The target was the PilT domain protein from Nitrospirota, possibly shown here as a single domain of a longer protein.

Target sequence: MLFVFVDTSALVAFFDKSDNHHLEAIAKMKVIKQQKIKLLMSDYIFDETVTMVLAKVGHKIAVEVGESILNQHIIKIVSLSDAIKRRAWEYFKRHNDKIYSFTDCTSFVLMEEKGISYYFSFDDDFKRAGFIDIYRRYL

The binder was a nanobody, with residues numbered sequentially along the chain shown.

Starting nanobody, the first current lead: EVQLVESGGGLVQTGGSLRLSCTASGSMSIFDEMGWYRQVPGTQYELVAGITSIGRIVYEDSVKGRFTISRDNAKNTLYLQMNSLKPEDTGMYYCAGLIILRISWSWGQGTQVTVSS

Computed backbone of the complex, before any changes:
Amino acid sequence: MLFVFVDTSALVAFFDKSDNHHLEAIAKMKVIKQQKIKLLMSDYIFDETVTMVLAKVGHKIAVEVGESILNQHIIKIVSLSDAIKRRAWEYFKRHNDKIYSFTDCTSFVLMEEKGISYYFSFDDDFKRAGFIDIYRRYL
Amino acid sequence: EVQLVESGGGLVQTGGSLRLSCTASGSMSIFDEMGWYRQVPGTQYELVAGITSIGRIVYEDSVKGRFTISRDNAKNTLYLQMNSLKPEDTGMYYCAGLIILRISWSWGQGTQVTVSS
């Protein structure tokens, strides 16, 4: 079973009909489901996704999105341990030459710990951190 | 469970036209998004054209200006008008509808499009 890390940009693109990447996110999610690929996200990504949908669209839609993510089997949500958060903080301090959010740093550390090399994201930061776009897995 | 059935595929010469239809067995308005996908043997499925419930449309770059997607909810039918067809357009064409909050697709069995030189 292949795990692929999914970030906020991909989730927002999938759930928000007005997003510039919406139809691309749908096409990629369709392939992921057909290939029985499992998506993995952290609780920080869940927080960021629901919070962004709240601000961008509204409370009712944010609840529906959160319920959708919680009530399906395609996306596994992992709680970040204190150890991962401490490693992510060190990673954040060390990379002063790049514009990584702390949430990005937690994602990178989690991926390293889980041995996950592939991501589903529309954010260039994952490529910069040395991870591989899931698109290349299908070529 | 809404079923989708494609029709309108066939054999056509380069430069010709085809109109694909996708008819839903129930209300197509349940779908947040609908689209046409194609598969060339040995490749992955690719989105050819998509349309949202709010009317936003996207096309794959290679079909822009040649293909037109449209949706008629009253007839429960999604269309793909395919003009100026090229051999590269040959493939199995699938209609799909998505319920976003369920992360759930309904997908047709496909219709073959073959474009001869």

All structures and binding outcomes described here are computed predictions, and only experiments could confirm them.

## Mutant 1: phenylalanine in place of Ile103

Ile103 sits in CDR3, and its replacement by phenylalanine was predicted to bind about as well as the current lead, which stayed unchanged. The isoleucine had packed against the target's Phe14, Met29, Gln72 and Ile74, while its backbone hydrogen-bonded to Lys33. Phe103 kept that backbone bond and the packing on Phe14, Gln72 and Ile74. It lost Met29 but reached Phe15, Ser68 and Ile75. Elsewhere, the binder's Ile54 gained packing on Lys17, and Arg56 lost a hydrogen bond to the backbone of Lys17. Both side chains are hydrophobic, so the exchange of contacts may simply have balanced out.

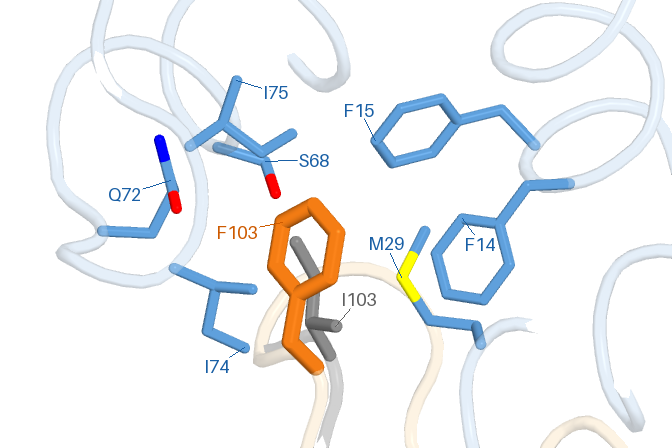
Phenylalanine in place of Ile103, with the old side chain gray, the new one orange and the target's residues, including Phe14, Phe15, Met29 and Gln72, blue. Here and below, any dashes link polar atoms that lie close in one sampled model; some don't hold up in repeat predictions, and the text doesn't count them.

## Mutant 2: glutamate in place of Ser53

This CDR2 replacement made no clear difference to predicted binding, and the current lead was kept. Ser53 had hydrogen-bonded to the target's Lys17; Glu53 made only slight contact with that same lysine. A negative charge near a positive one might look like a sure improvement, but no salt bridge appeared in the model. The binder's Asp32 already paired with Lys17 in the starting design, which may have left little for a second acid to add.

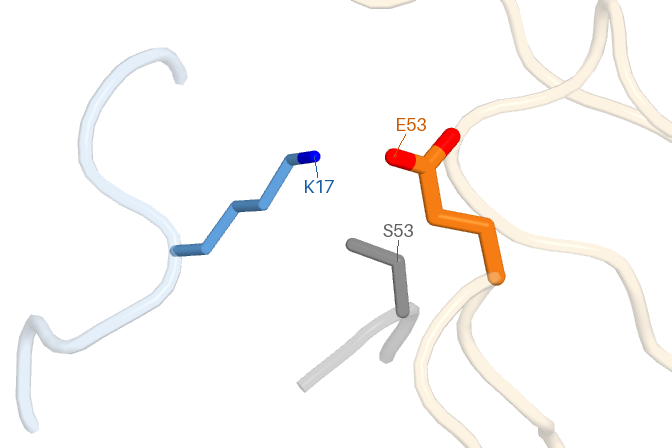
Glutamate in place of Ser53, shown beside the target's Lys17.

## Mutant 3: leucine in place of Gly50

The mutant was a better predicted binder and became the current lead. Gly50, in CDR2, had made no steady contact with the target. Leu50 packed on the target's Leu23, although Arg56 lost its hydrogen bond to the backbone of Asp19. Glycine has no side chain beyond a hydrogen, so a likely reason for the gain is the new hydrophobic contact between the two leucines.

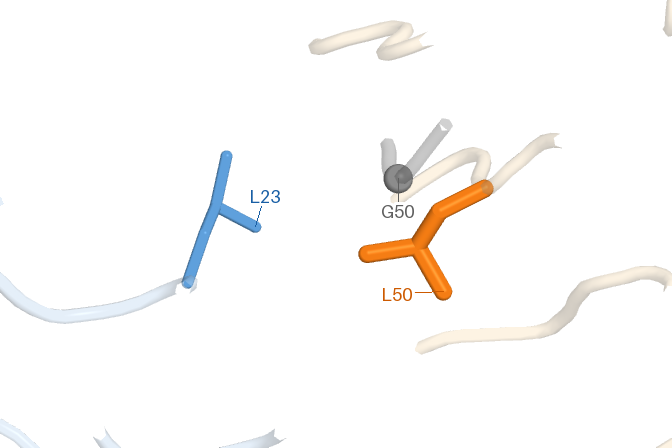
Leucine in place of Gly50, shown beside the target's Leu23.

## Mutant 4: phenylalanine in place of Ile103, now alongside Leu50

Tried again on the new lead, this CDR3 replacement was predicted to bind worse, so Ile103 stayed. In the Leu50 design, Ile103 packed on Phe14, Phe15, Met29, Lys33 and Gln72 of the target. Phe103 held on to most of these, lost the packing on Lys33, and added Ile74 and Ile75. The backbone hydrogen bond to Lys33 survived. The contacts do not clearly explain the poorer outcome: a larger side chain touching more hydrophobic residues was not enough to help.

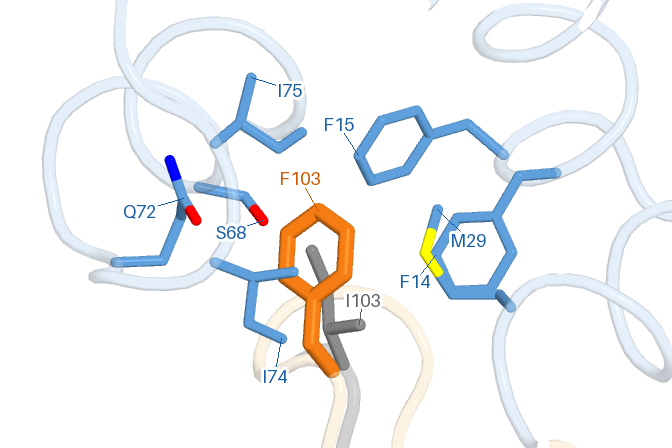
Phenylalanine in place of Ile103 in the Leu50 design, with Phe14, Phe15, Met29, Gln72, Ile74 and Ile75 among the target residues drawn.

## Mutant 5: tryptophan in place of Glu33

With tryptophan here, the nanobody was a far poorer predicted binder, and Glu33 was retained. This CDR1 glutamate had hydrogen-bonded to the target's His22 and packed against it. For Trp33 the model reached no dependable placement on the target, so its contacts cannot be compared residue by residue. Tryptophan is the bulkiest of the natural side chains, and its size may have been hard to accommodate.

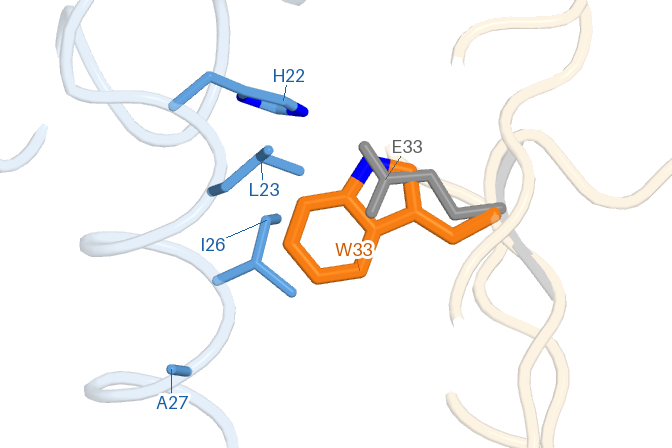
Tryptophan in place of Glu33, laid onto the earlier design's pose near the target's His22, Leu23, Ile26 and Ala27.

## Mutant 6: asparagine in place of Leu101

Asparagine at this CDR3 position was predicted to bind much worse, leaving the current lead as it was. Leu101 had packed on the target's Phe15, Glu64 and Val65, and its backbone had hydrogen-bonded to Ser68. No reliable pose emerged for the mutant. Asparagine is polar and shorter than leucine, so it probably could not replace the hydrophobic packing.

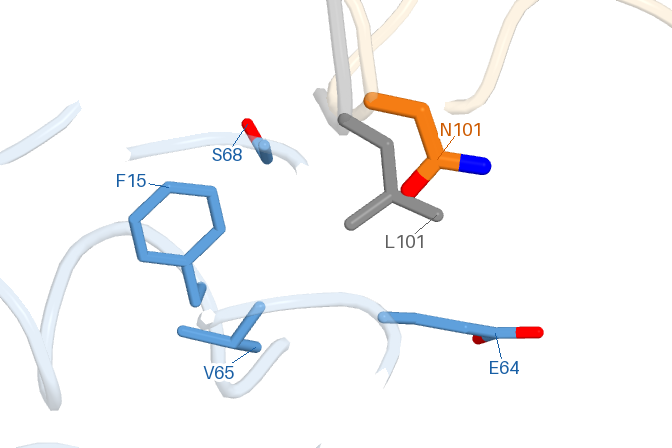
Asparagine in place of Leu101, laid onto the earlier design's pose near the target's Phe15, Glu64, Val65 and Ser68.

## Mutant 7: glycine in place of Arg56

Removing this CDR2 side chain gave a poorer predicted binder, and Arg56 was kept. The arginine had hydrogen-bonded to the backbone of the target's Lys17 and packed on Leu23. Gly56 made no steady contact with the target. Ile103 picked up packing on Ile74, but that did not make up the difference. The likely cause is the loss of a long side chain that could both hydrogen-bond and pack.

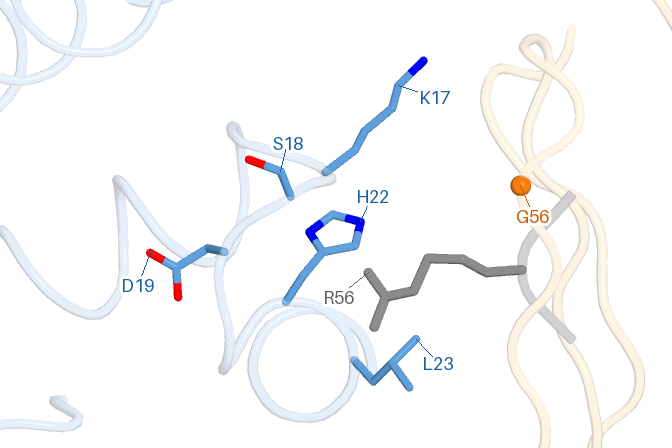
Glycine in place of Arg56, with the target's Lys17, Ser18, Asp19, His22 and Leu23 drawn.

## Mutant 8: isoleucine in place of Leu101

Isoleucine was predicted to bind worse than leucine, so the current lead did not change. The backbone hydrogen bond to Ser68 persisted, but the side chain's packing on Phe15, Glu64 and Val65 was gone. Leucine and isoleucine have the same atoms in a different branching pattern. This suggests that the shape of the side chain mattered here, as well as its hydrophobic character.

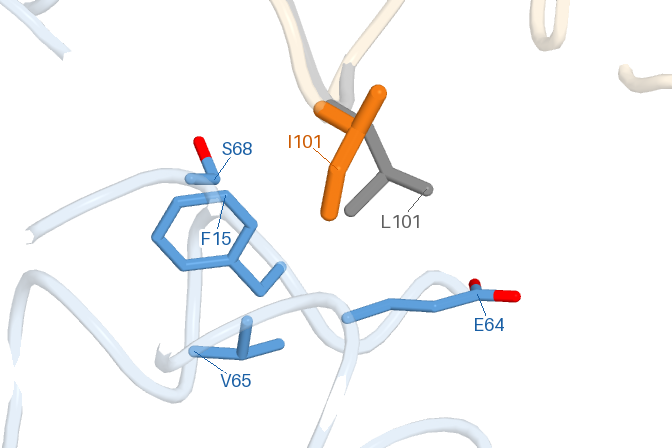
Isoleucine in place of Leu101, shown with the target's Phe15, Glu64, Val65 and Ser68.

## Mutant 9: valine in place of Leu101

The valine mutant was a much poorer predicted binder, and Leu101 stayed in place. The leucine's packing on Phe15, Glu64 and Val65, and its backbone bond to Ser68, had no dependable counterpart, because the model did not settle on a pose. Valine is hydrophobic but smaller than leucine, so it may have filled too little of the space.

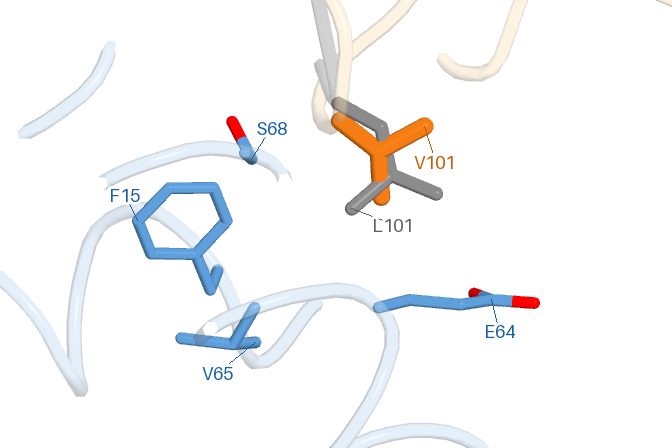
Valine in place of Leu101, shown with the target's Phe15, Glu64, Val65 and Ser68.

## Mutant 10: glycine in place of Trp105

Losing this CDR3 tryptophan was predicted to make binding far worse, and the replacement was not carried forward. Trp105 had packed on the target's Met29, Lys30 and Lys33. With Gly105, the predicted complex had no trustworthy arrangement. Glycine offers nothing in place of a large aromatic ring, which can pack against methionine and the carbon chains of lysines alike, so the loss of that surface is the probable reason.

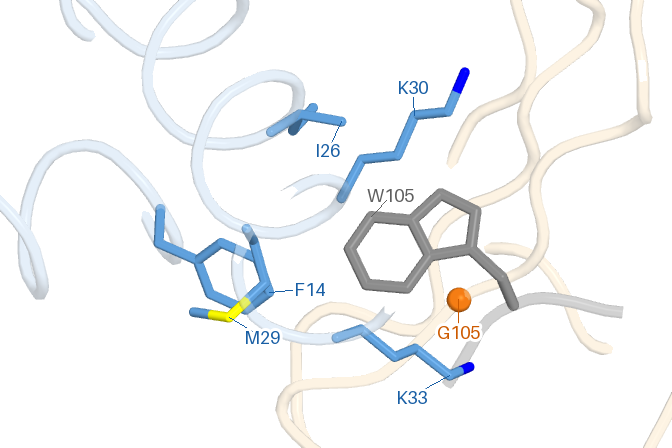
Glycine in place of Trp105, with the target's Phe14, Ile26, Met29, Lys30 and Lys33 drawn.

## Mutant 11: glutamine in place of Leu101

Glutamine was predicted to bind far worse, so the current lead still carried Leu101. Here too the model found no firm placement, and the leucine's contacts with Phe15, Glu64, Val65 and Ser68 could not be matched to new ones. Glutamine is longer than asparagine but still polar, which suggests that extra length alone does not satisfy this site.

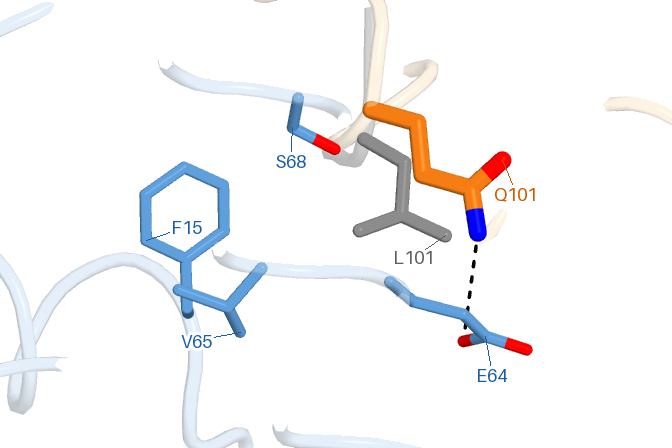
Glutamine in place of Leu101, shown with the target's Phe15, Glu64, Val65 and Ser68.

## Mutant 12: tyrosine in place of Glu33

This CDR1 replacement was predicted to bind better and was carried forward as the current lead, still with Leu50. Tyr33 kept the hydrogen bond to the target's His22 and the packing against it, and added packing on Ile26. Arg56 lost its hydrogen bond to the backbone of Lys17. Tyrosine brings an aromatic ring while remaining able to hydrogen-bond, and the added hydrophobic contact may account for the gain.

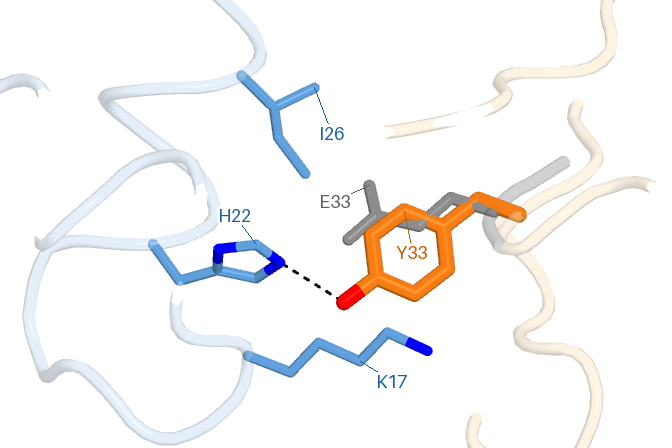
Tyrosine in place of Glu33, shown with the target's Lys17, His22 and Ile26.

## Mutant 13: glycine in place of Leu50

Returning position 50 to glycine gave a better predicted binder, and this became the current lead. Leu50 had by now made only faint contact with Leu23, and Gly50 made none that was steady. Around it, Tyr33 gained packing on Leu23 but gave up both its contacts with His22. Ile54 packed on Lys17, Arg56 regained its hydrogen bond to the Lys17 backbone, and Ile103 lost Phe15. One plausible reading is that, beside Tyr33, the small glycine left room for more useful contacts than the leucine made itself.

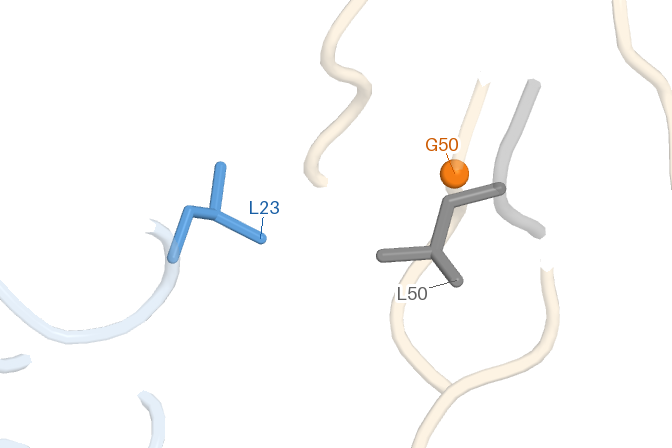
Glycine in place of Leu50 in the Tyr33 design, shown beside the target's Leu23.

## Mutant 14: phenylalanine in place of Ile103, now alongside Tyr33 and Gly50

On this lead, the replacement was about equal in predicted binding, and Ile103 was kept. The isoleucine packed on Phe14, Met29 and Gln72. Phe103 kept all three, added Phe15, Ile74 and Ile75, and preserved the backbone hydrogen bond to Lys33. Why these extra contacts brought no predicted benefit is not clear from the contacts themselves.

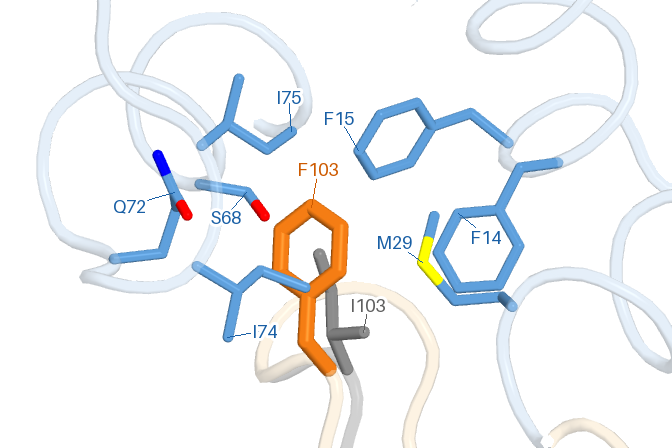
Phenylalanine in place of Ile103 in the Tyr33 design, with Phe14, Phe15, Met29, Gln72, Ile74 and Ile75 among the target residues drawn.

## Mutant 15: arginine in place of Leu101

Arginine made a poorer predicted binder, and the current lead was unchanged. Leu101 had packed on Phe15, Glu64 and Ser68; Arg101 retained only the backbone hydrogen bond to Ser68. Ile103 gained packing on Ile74. Although Glu64 is acidic, no salt bridge with the new positive charge appeared, and the lost hydrophobic packing is the likelier influence.

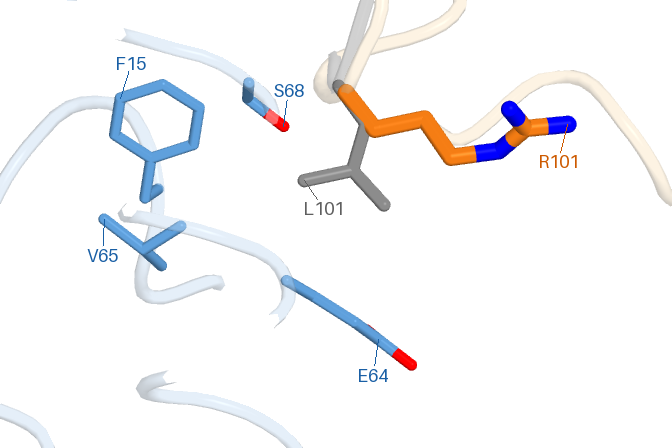
Arginine in place of Leu101, shown with the target's Phe15, Glu64, Val65 and Ser68.

## The final design and what this target wants

The best predicted binder was the lead from mutant 13. It differed from the starting nanobody only by tyrosine in place of Glu33, and was predicted to bind far better.

Final sequence: EVQLVESGGGLVQTGGSLRLSCTASGSMSIFDYMGWYRQVPGTQYELVAGITSIGRIVYEDSVKGRFTISRDNAKNTLYLQMNSLKPEDTGMYYCAGLIILRISWSWGQGTQVTVSS

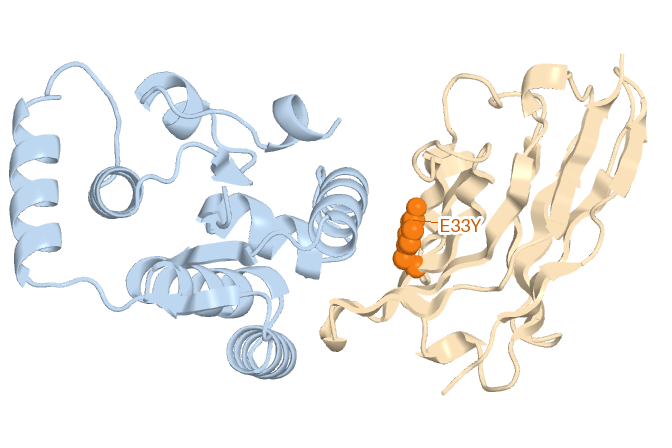
The whole final complex, with the target pale blue, the nanobody pale orange and the side chain that differs from the start, Tyr33, as orange spheres.

The predictions favor a hydrophobic CDR3 supported by hydrogen bonds from CDR2. Position 101 was the most thoroughly tested: it favored leucine over isoleucine, valine, asparagine, glutamine and arginine, so polar, charged or differently shaped side chains are best avoided there. Position 105 favored tryptophan over glycine, the only alternative tried. At position 103, isoleucine served as well as phenylalanine or better, a reminder that more contacts need not mean stronger predicted binding.

In CDR1, position 33 favored tyrosine over glutamate, while the bulkier tryptophan did badly in the Leu50 design. In CDR2, Arg56 was worth keeping for its reach to the target's backbone around Lys17, and an acid at position 53 offered no clear advantage. Position 50 depended on its surroundings: leucine helped beside Glu33, but glycine was better beside Tyr33. A replacement is therefore worth testing again, in either direction, once its neighbors have changed.